A 90-residue minibinder against a DUF3168 domain-containing protein

The target is a DUF3168 domain-containing protein, a member of a family whose name marks it as a domain of unknown function. The sequence used may be one domain of a longer protein.

Target sequence: MQAAEKIYSLLSDLVDGRVYPLYVPETSETADSYIVYQIIHTEPDNTLDGVTGHEWVRAQIDIYHDNYDDMLALASRVVGRLDSITPSNYLGVQHHYDSGQYRAIIEYEFWQTYF

The site is mixed in character. Strand residues Tyr20, Pro21, Ile39 and Ile40 offer greasy surface, and Tyr114 and Phe115 add aromatic rings near the C-terminus. Glu5 and Glu55 bring negative charge, while Asp49, Gly50 and Val51 form a loop at one edge.

Every statement here about structure, contacts or binding comes from computer prediction, not from an experiment.

Starting binder sequence: NSLRERRKRFARRLLEELEEALREIERLFEENEGKVSEKELRLLRVVYKFMRKGIEEFRRFVEESDDVAEARLRYENIMAQYFFLRAKLQ

Modelled complex:
Amino acid sequence: MQAAEKIYSLLSDLVDGRVYPLYVPETSETADSYIVYQIIHTEPDNTLDGVTGHEWVRAQIDIYHDNYDDMLALASRVVGRLDSITPSNYLGVQHHYDSGQYRAIIEYEFWQTYF
Amino acid sequence: NSLRERRKRFARRLLEELEEALREIERLFEENEGKVSEKELRLLRVVYKFMRKGIEEFRRFVEESDDVAEARLRYENIMAQYFFLRAKLQ
């Protein structure tokens, strides 16, 4: 199971399937909470003979909620779900507020095999 | 360059997988669009257009580059759109 499928599968039930790849299309319904994610970097392990099929993958996971405490709680649950991927590293979080929406921006990286 | 050729072959294999994924999504639209609200369907069609565009860009990328890291990055983000669409259309 690759990074994109793992992230979707681990987080989907936290927000009733409102996990969107890359962006939320303008036609989407507004809800109290949702998640947007993207893969922002891959670092394949290469040799002189070619790719090894192993890599570090770095993902950005954005958590949106209309309530600050609920945003913090959802972010904590997201980190807890992503911690189940081994090996992985939680790289940090930033918080923002804009126009009635609280946002946590989480960066996570995973070691994975993709062959 | 043998290494360059192996890297291009790897990226072409990724392209084949993406094209299969796109065909599956197109089939799922045909079979299941009547089971999805009109508002949800408009959202799914936007994501589908982005998936198609990403694959077209990937096809050009494979011809011009042997960068494995960039290939894996593009592949994973297109596959993210695939998993979203598959989950909504089943």

The binder is a bundle of three helices. Helix 3 supplies most of the contacts, running from Val68 to Lys88 across the target strands. Helix 1 reaches the 49–51 loop and Tyr114 through Arg6 and Phe10, and helix 2 lies near Tyr23 and Pro25. Each candidate below is built on the incumbent, the best design so far, and compared with it.

The first candidate carries one substitution, Phe83 to Tyr, on helix 3. Phe83 packs against target Ala4 and Glu5. The change is predicted to be tolerated, ranking about level, and the incumbent stays. Tyr83 keeps both contacts and adds a hydrogen bond to Glu5. The new hydroxyl probably brings little net gain because the ring already fits there.

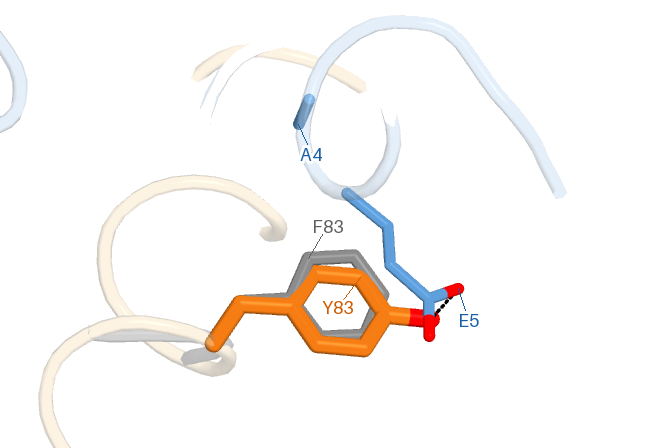
Close-up of Phe83 to Tyr near target Ala4 and Glu5, with the old side chain gray, the new one orange and the target's residues blue. Dashes in these pictures mark polar contacts in a single prediction; the discussion ignores those that don't recur across predictions.

Next comes Val47 to Tyr on helix 2, where Val47 only grazes target Pro25. This candidate outperforms the incumbent in silico and replaces it. Tyr47 packs on Pro21 and Tyr23, and its side chain hydrogen-bonds to the backbone of Pro21. A larger aromatic residue with a polar tip likely suits this spot, since it can do both jobs at once.

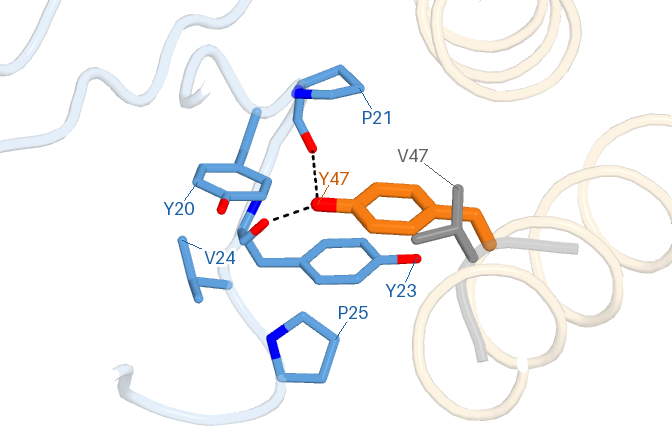
Close-up of Val47 to Tyr, with target Tyr20, Pro21, Tyr23, Val24 and Pro25.

Four helix 3 substitutions follow together: Leu73 to Glu, Gln81 to Trp, Phe83 to Tyr and Lys88 to Phe. Leu73 lies on target Ile39, Ile40, His41 and Thr42; Gln81 packs on Leu22; Phe83 touches Gln2 and Glu5; Lys88 hydrogen-bonds to the backbone of Gly17. Predicted affinity is far lower, so the incumbent stays. Glu73 makes only slight contact with the strand, and Phe88 loses its hold on the target, though Trp81 gains Pro21 and Tyr83 still packs on Ala4 and Glu5. A charged group on the greasy strand is a likely contributor, but the group was not separated.

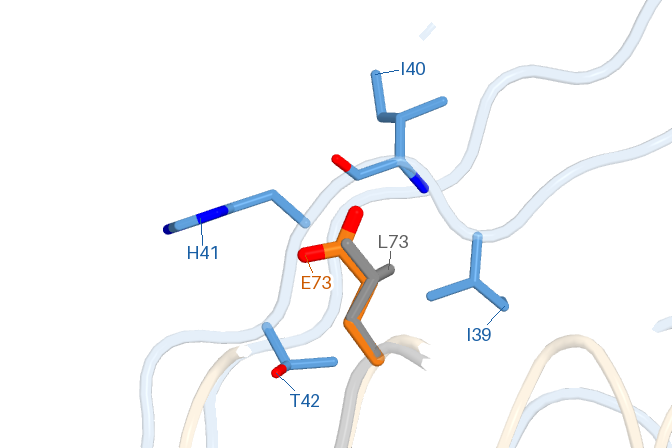
Close-up of Leu73 to Glu, with target Ile39, Ile40, His41 and Thr42.

The next candidate combines Arg6 to Met, Leu73 to Val and Glu76 to Asp. Arg6 packs on target Asp49 and hydrogen-bonds to its backbone. Leu73 covers residues 39 to 42. Glu76 packs on Ile39 and hydrogen-bonds to Gln112 and the backbone of Ala3, despite sitting near the like-charged Glu55. Predicted binding is weaker, and the incumbent is kept. Met6 has little contact left, Val73 reaches only His41 and Thr42, and Asp76 loses the bond to Ala3. The shorter side chains may simply reach less far, but no single change can be blamed.

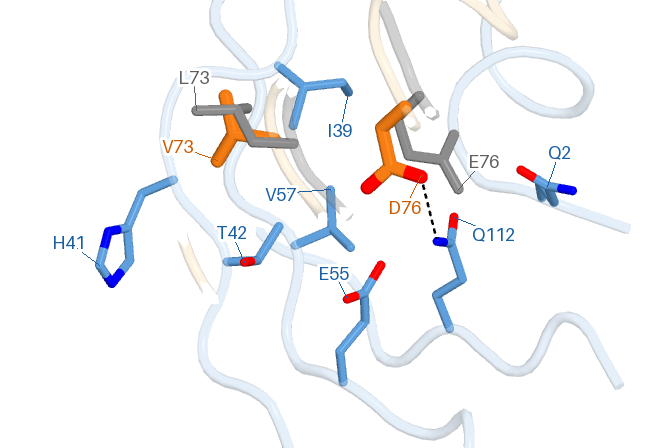
Close-up of Glu76 to Asp and Leu73 to Val, with target Gln2, Ile39, His41, Thr42, Glu55, Val57 and Gln112.

Ala69 to Gln, Asn77 to Tyr and Phe84 to Leu are tried together. Ala69 packs on target Pro44 and its backbone hydrogen-bonds to Thr42. Asn77 packs on Leu22 and Ile39 and hydrogen-bonds to the backbone of Ile39. Phe84 packs on Tyr20 and Pro21. The set is predicted to be strongly damaging, and the incumbent stands. Gln69 gains contact with Thr42, but Tyr77 keeps only Leu22, Leu84 trades Tyr20 for Tyr8, and Phe10 and Val68 both lose Val51. Greater bulk at 69 and 77 may disturb the close fit, though the shares are unknown.

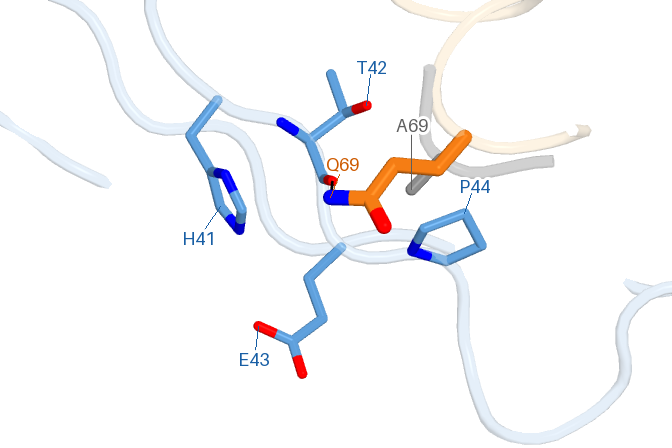
Close-up of Ala69 to Gln, with target His41, Thr42, Glu43 and Pro44.

Another candidate has Leu3 to Gln, Leu73 to Phe, Phe84 to His and Ala87 to Met. Leu3 only brushes target Leu48 and Gly50, Leu73 spans residues 39 to 42, Phe84 packs on Tyr20 and Pro21, and Ala87 on Tyr8. It ranks worse than the incumbent, which remains. Phe73 loses Thr42 and Gln3 has no steady contact, while His84 and Met87 keep their partners. Phe10 also loses Val51. The larger ring at 73 may fit less well, but the contacts do not settle which change matters.

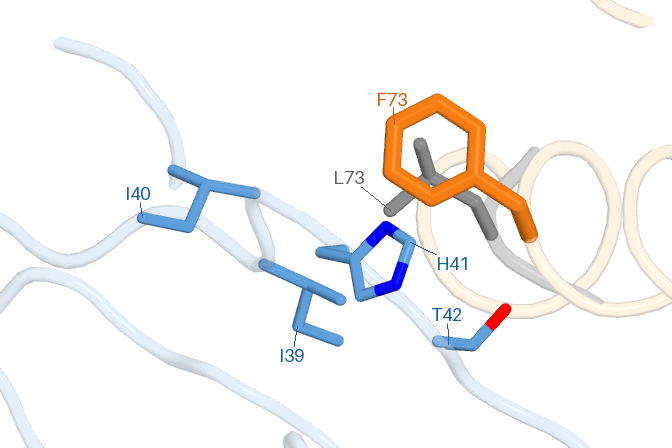
Close-up of Leu73 to Phe, with target Ile39, Ile40, His41 and Thr42.

Ala69 to Phe, Glu76 to Ile and Asn77 to Gln make up the next set. In the incumbent, Ala69 has its Pro44 packing and backbone bond to Thr42, Glu76 its bonds to Gln112 and the Ala3 backbone, and Asn77 its packing on Leu22 and Ile39 plus a bond to the Ile39 backbone. This candidate underperforms in silico by a wide margin, leaving the incumbent in place. Phe69 loses the Thr42 bond, Ile76 keeps only Ile39, and Gln77 keeps its hydrogen bond but not its packing. Ile cannot replace the polar bonds of Glu76, a plausible part of the loss.

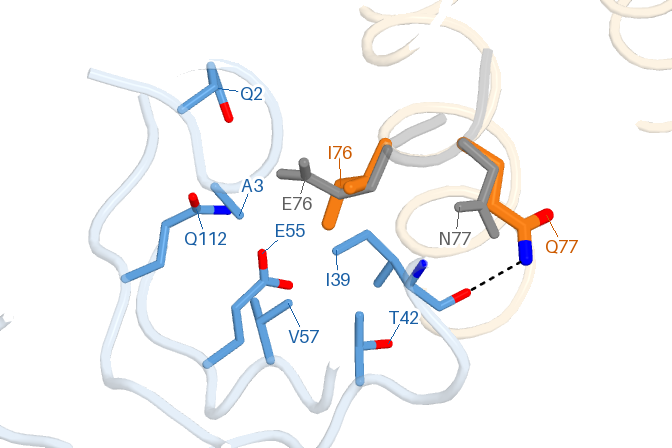
Close-up of Glu76 to Ile and Asn77 to Gln, with target Gln2, Ala3, Ile39, Thr42, Glu55, Val57 and Gln112.

Leu43 to Trp, Val68 to Ile and Asn77 to Met come next. Leu43 lightly touches target Tyr20 and Pro25, Val68 packs on Pro44 and Val51, and Asn77 holds Leu22 and Ile39 as before. Predicted affinity is much lower, and the incumbent is unchanged. Trp43 packs well on Tyr20, Pro25 and Thr27, yet Ile68 loses steady contact and Met77 barely meets Ile39. Met has no polar group to replace the hydrogen bond of Asn77, so gains at 43 may not cover losses elsewhere.

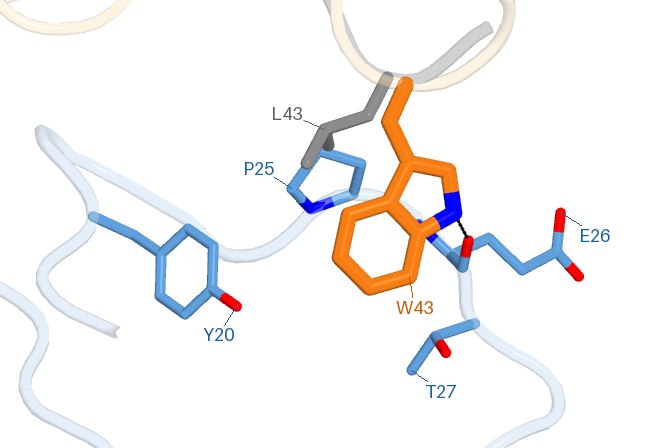
Close-up of Leu43 to Trp, with target Tyr20, Pro25, Glu26 and Thr27.

Phe83 to Tyr is now tested alone beside Tyr47. Phe83 packs on target Gln2 and Glu5. The result is neutral, about level with the incumbent, which is retained. Tyr83 packs on Ala4 and Glu5 instead. The two aromatic rings appear interchangeable here.

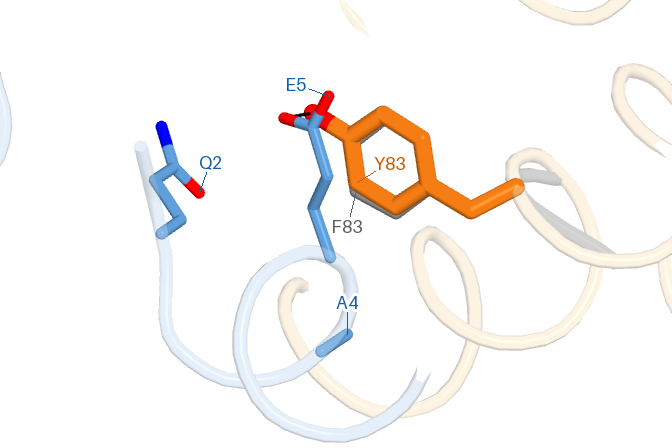
Close-up of Phe83 to Tyr, with target Gln2, Ala4 and Glu5.

Arg42 to Lys, on helix 2, changes a residue with no steady target contact. Predicted binding is about the same, and the incumbent stays. Lys42 makes no steady contact either, and the positive charge is preserved, which fits the flat result.

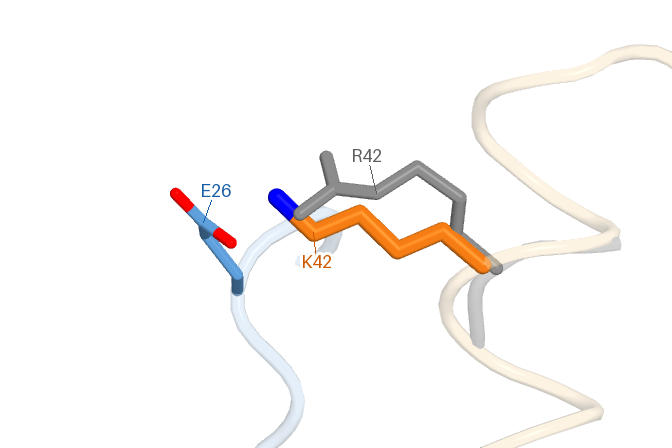
Close-up of Arg42 to Lys, with target Glu26.

Arg6 to Pro, near the start of helix 1, removes a side chain that packs on target Asp49 and hydrogen-bonds to its backbone. It is tolerated in the prediction, ranking level with the incumbent, which is not replaced. Pro6 has no steady contact, so the bond at this edge seems to contribute little overall.

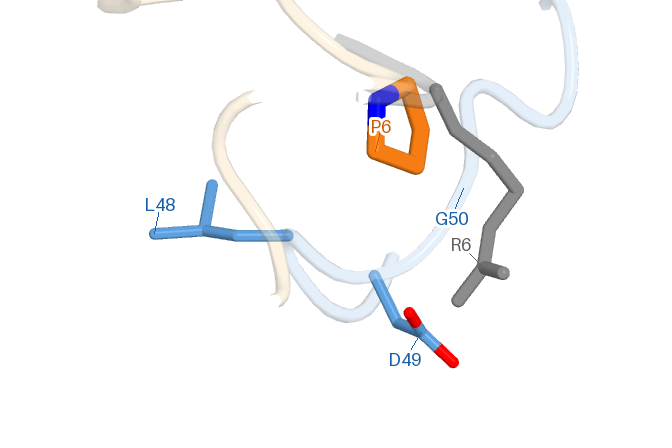
Close-up of Arg6 to Pro, with target Leu48, Asp49 and Gly50.

Phe10 to Ile, Arg72 to Ile and Arg86 to Lys are then combined. Phe10 packs on target Val51 and Tyr114; Arg72 packs on Thr42 and Tyr114 and forms a salt bridge with Glu55; Arg86 forms one with Glu5. The candidate ranks far worse, and the incumbent holds. Ile10 and Lys86 lose steady contact, while Ile72 packs on Thr42, Pro44 and Tyr114 without the salt bridge. Losing the aromatic ring at 10 is a likely contributor, but the three effects remain mixed.

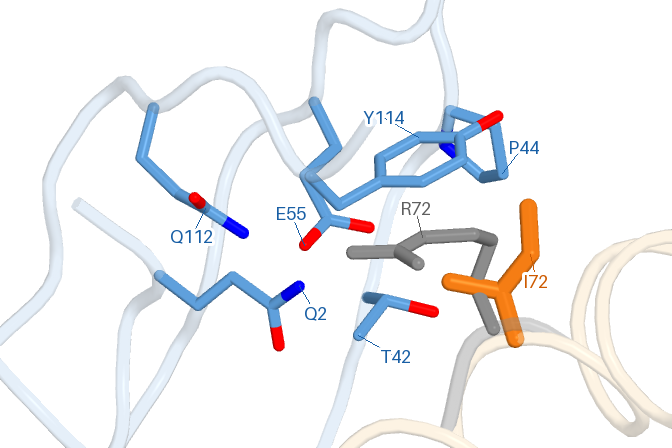
Close-up of Arg72 to Ile, with target Gln2, Thr42, Pro44, Glu55, Gln112 and Tyr114.

Leu43 to Val, Arg72 to Val, Glu76 to Tyr and Phe84 to Leu form the next candidate. Leu43 lightly touches Tyr20 and Pro25, Arg72 bridges to Glu55, Glu76 bonds to Gln112 and the Ala3 backbone, and Phe84 covers Tyr20 and Pro21. Predicted binding is weaker, so the incumbent remains. Yet Tyr76 touches six target residues, including Val57 and Tyr114, and hydrogen-bonds to Glu55. Val43 packs on Pro25 and Ser28, Val72 keeps Thr42 and Tyr114, and Leu84 swaps Tyr20 for Tyr8. The contact changes do not clearly explain the loss.

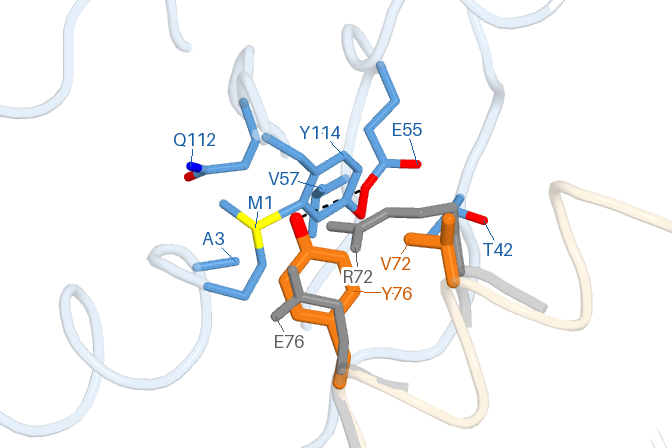
Close-up of Glu76 to Tyr and Arg72 to Val, with target Met1, Ala3, Thr42, Glu55, Val57, Gln112 and Tyr114.

Glu16 to Arg, Arg72 to Gly and Gln81 to Val are introduced together. Glu16 has no steady target contact, Arg72 has its salt bridge with Glu55 and packing on Thr42 and Tyr114, and Gln81 packs on Leu22. This candidate ranks better and becomes the incumbent. Gly72 barely meets the target and Arg16 does not, but Val81 packs on both Pro21 and Leu22, and Leu14 now reaches Tyr114 and Phe115. A greasy side chain at 81 plausibly suits its greasy neighbors; the separate contributions are unresolved.

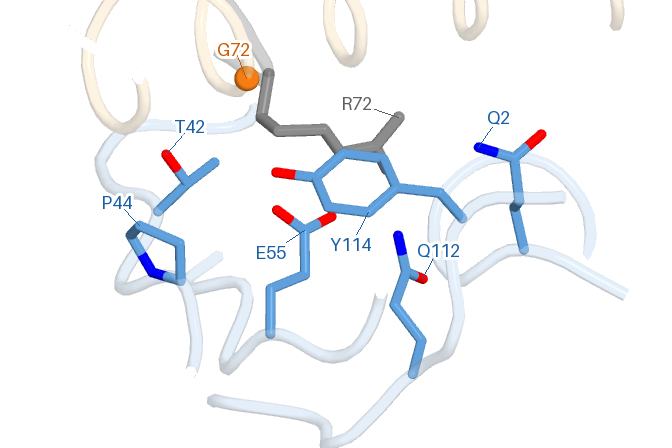
Close-up of Arg72 to Gly, with target Gln2, Thr42, Pro44, Glu55, Gln112 and Tyr114.

Leu73 to Val is tested alone on this new background. Leu73 packs on target Ile39, Ile40, His41 and Thr42, with a backbone hydrogen bond to Thr42. The prediction shows no clear change, and the incumbent stays. Val73 keeps only His41 and Thr42, yet it is still greasy, which may be enough.

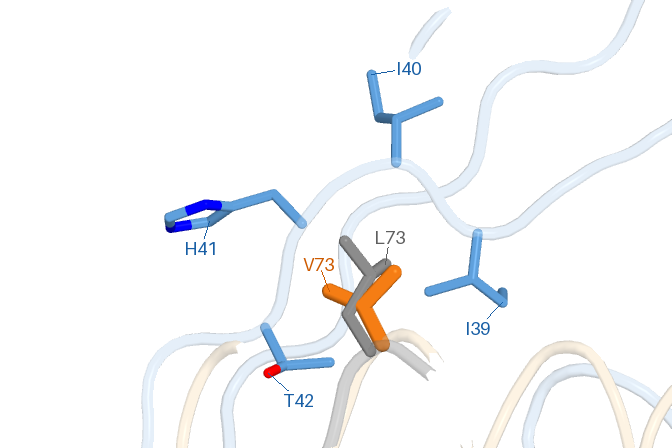
Close-up of Leu73 to Val, with target Ile39, Ile40, His41 and Thr42.

Arg4 to Tyr, Leu14 to Met, Val46 to Arg and Phe83 to Tyr come as a group. Arg4 and Val46 have no steady contact, Leu14 packs on target Tyr114 and Phe115, and Phe83 on Gln2, Ala4 and Glu5. The combination is predicted to be advantageous and is carried forward as the incumbent. Arg46 now packs on Tyr23, Met14 and Tyr83 keep their partners, and Tyr4 stays clear of the target. Arg46's longer reach may help, but no substitution here is isolated.

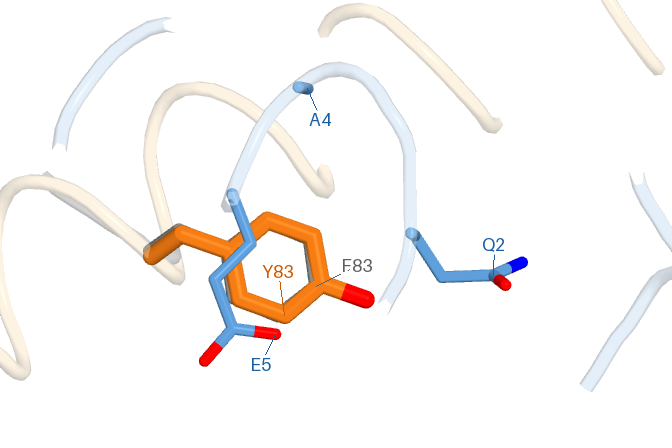
Close-up of Phe83 to Tyr, with target Gln2, Ala4 and Glu5.

Arg6 to Tyr, Phe10 to Gln and Met14 to Phe all fall on helix 1. Arg6 packs on target Asp49, Phe10 on Val51, Gly53, Tyr114 and Phe115, and Met14 on Tyr114 and Phe115. Predicted affinity is lower, and the incumbent is kept. Tyr6 moves to Gly50, Gln10 barely touches Val51 and Tyr114, and Phe14 keeps only Tyr114. A polar side chain at 10 is probably a poor match for this aromatic patch, though the three changes were made together.

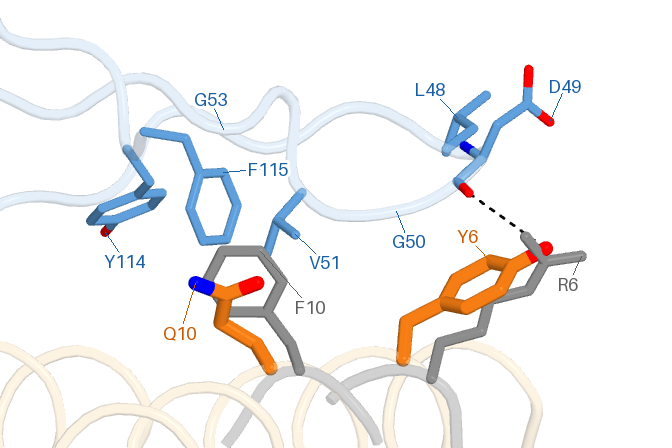
Close-up of Phe10 to Gln and Arg6 to Tyr, with target Leu48, Asp49, Gly50, Val51, Gly53, Tyr114 and Phe115.

The overall best is therefore the incumbent carrying Tyr4, Met14, Arg16, Arg46, Tyr47, Gly72, Val81 and Tyr83. It ranks far better than the starting design, and its predicted interface is confident.

Final binder sequence: NSLYERRKRFARRMLRELEEALREIERLFEENEGKVSEKELRLLRRYYKFMRKGIEEFRRFVEESDDVAEAGLRYENIMAVYYFLRAKLQ

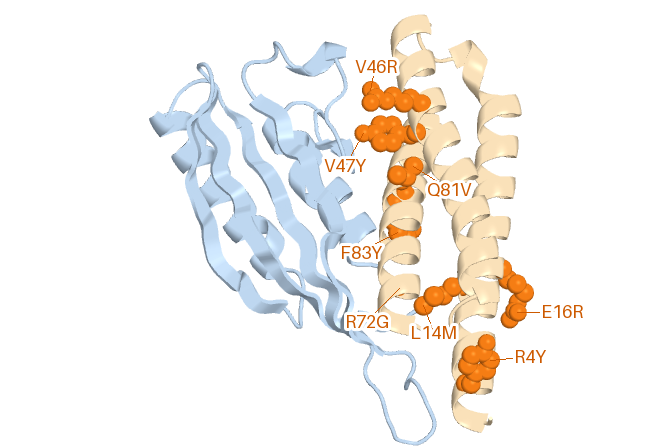
The whole final complex, with the target pale blue, the binder pale orange and the side chains that differ from the start shown as orange spheres.

What this target wants, as far as the predictions favor anything, is a helix 3 that lies closely on the strands. Position 73 calls for a greasy side chain of moderate size: Leu and Val rank alike when compared directly, while Glu and Phe appear only in losing groups. Asn77 pairs packing with a hydrogen bond to the Ile39 backbone, and Tyr, Gln and Met there all came in groups that did far worse. Small Ala69, polar Glu76 and aromatic Phe84 are also best kept, with the same caution that their replacements were never tested alone.

On helix 2, Tyr47 has the clearest support, since it improved the ranking by itself through Pro21 and Tyr23. On helix 1, an aromatic residue at 10 is favored against Val51 and Tyr114; Ile and Gln both lost contact there, in groups that ranked lower. Val81 and Arg46 belong to favorable groups, so their individual value is less certain.

Some positions look forgiving. Position 83 accepts Phe or Tyr, 42 accepts Arg or Lys, and Arg6 can become Pro without a clear cost. The salt bridge from Arg72 to Glu55 is not essential, because a better-ranked design lacks it. The predictions advise against placing charge on the Ile39–Thr42 strand, adding bulk at 69, or giving up the hydrogen bond at 77, and they show that more contacts do not always mean a better rank.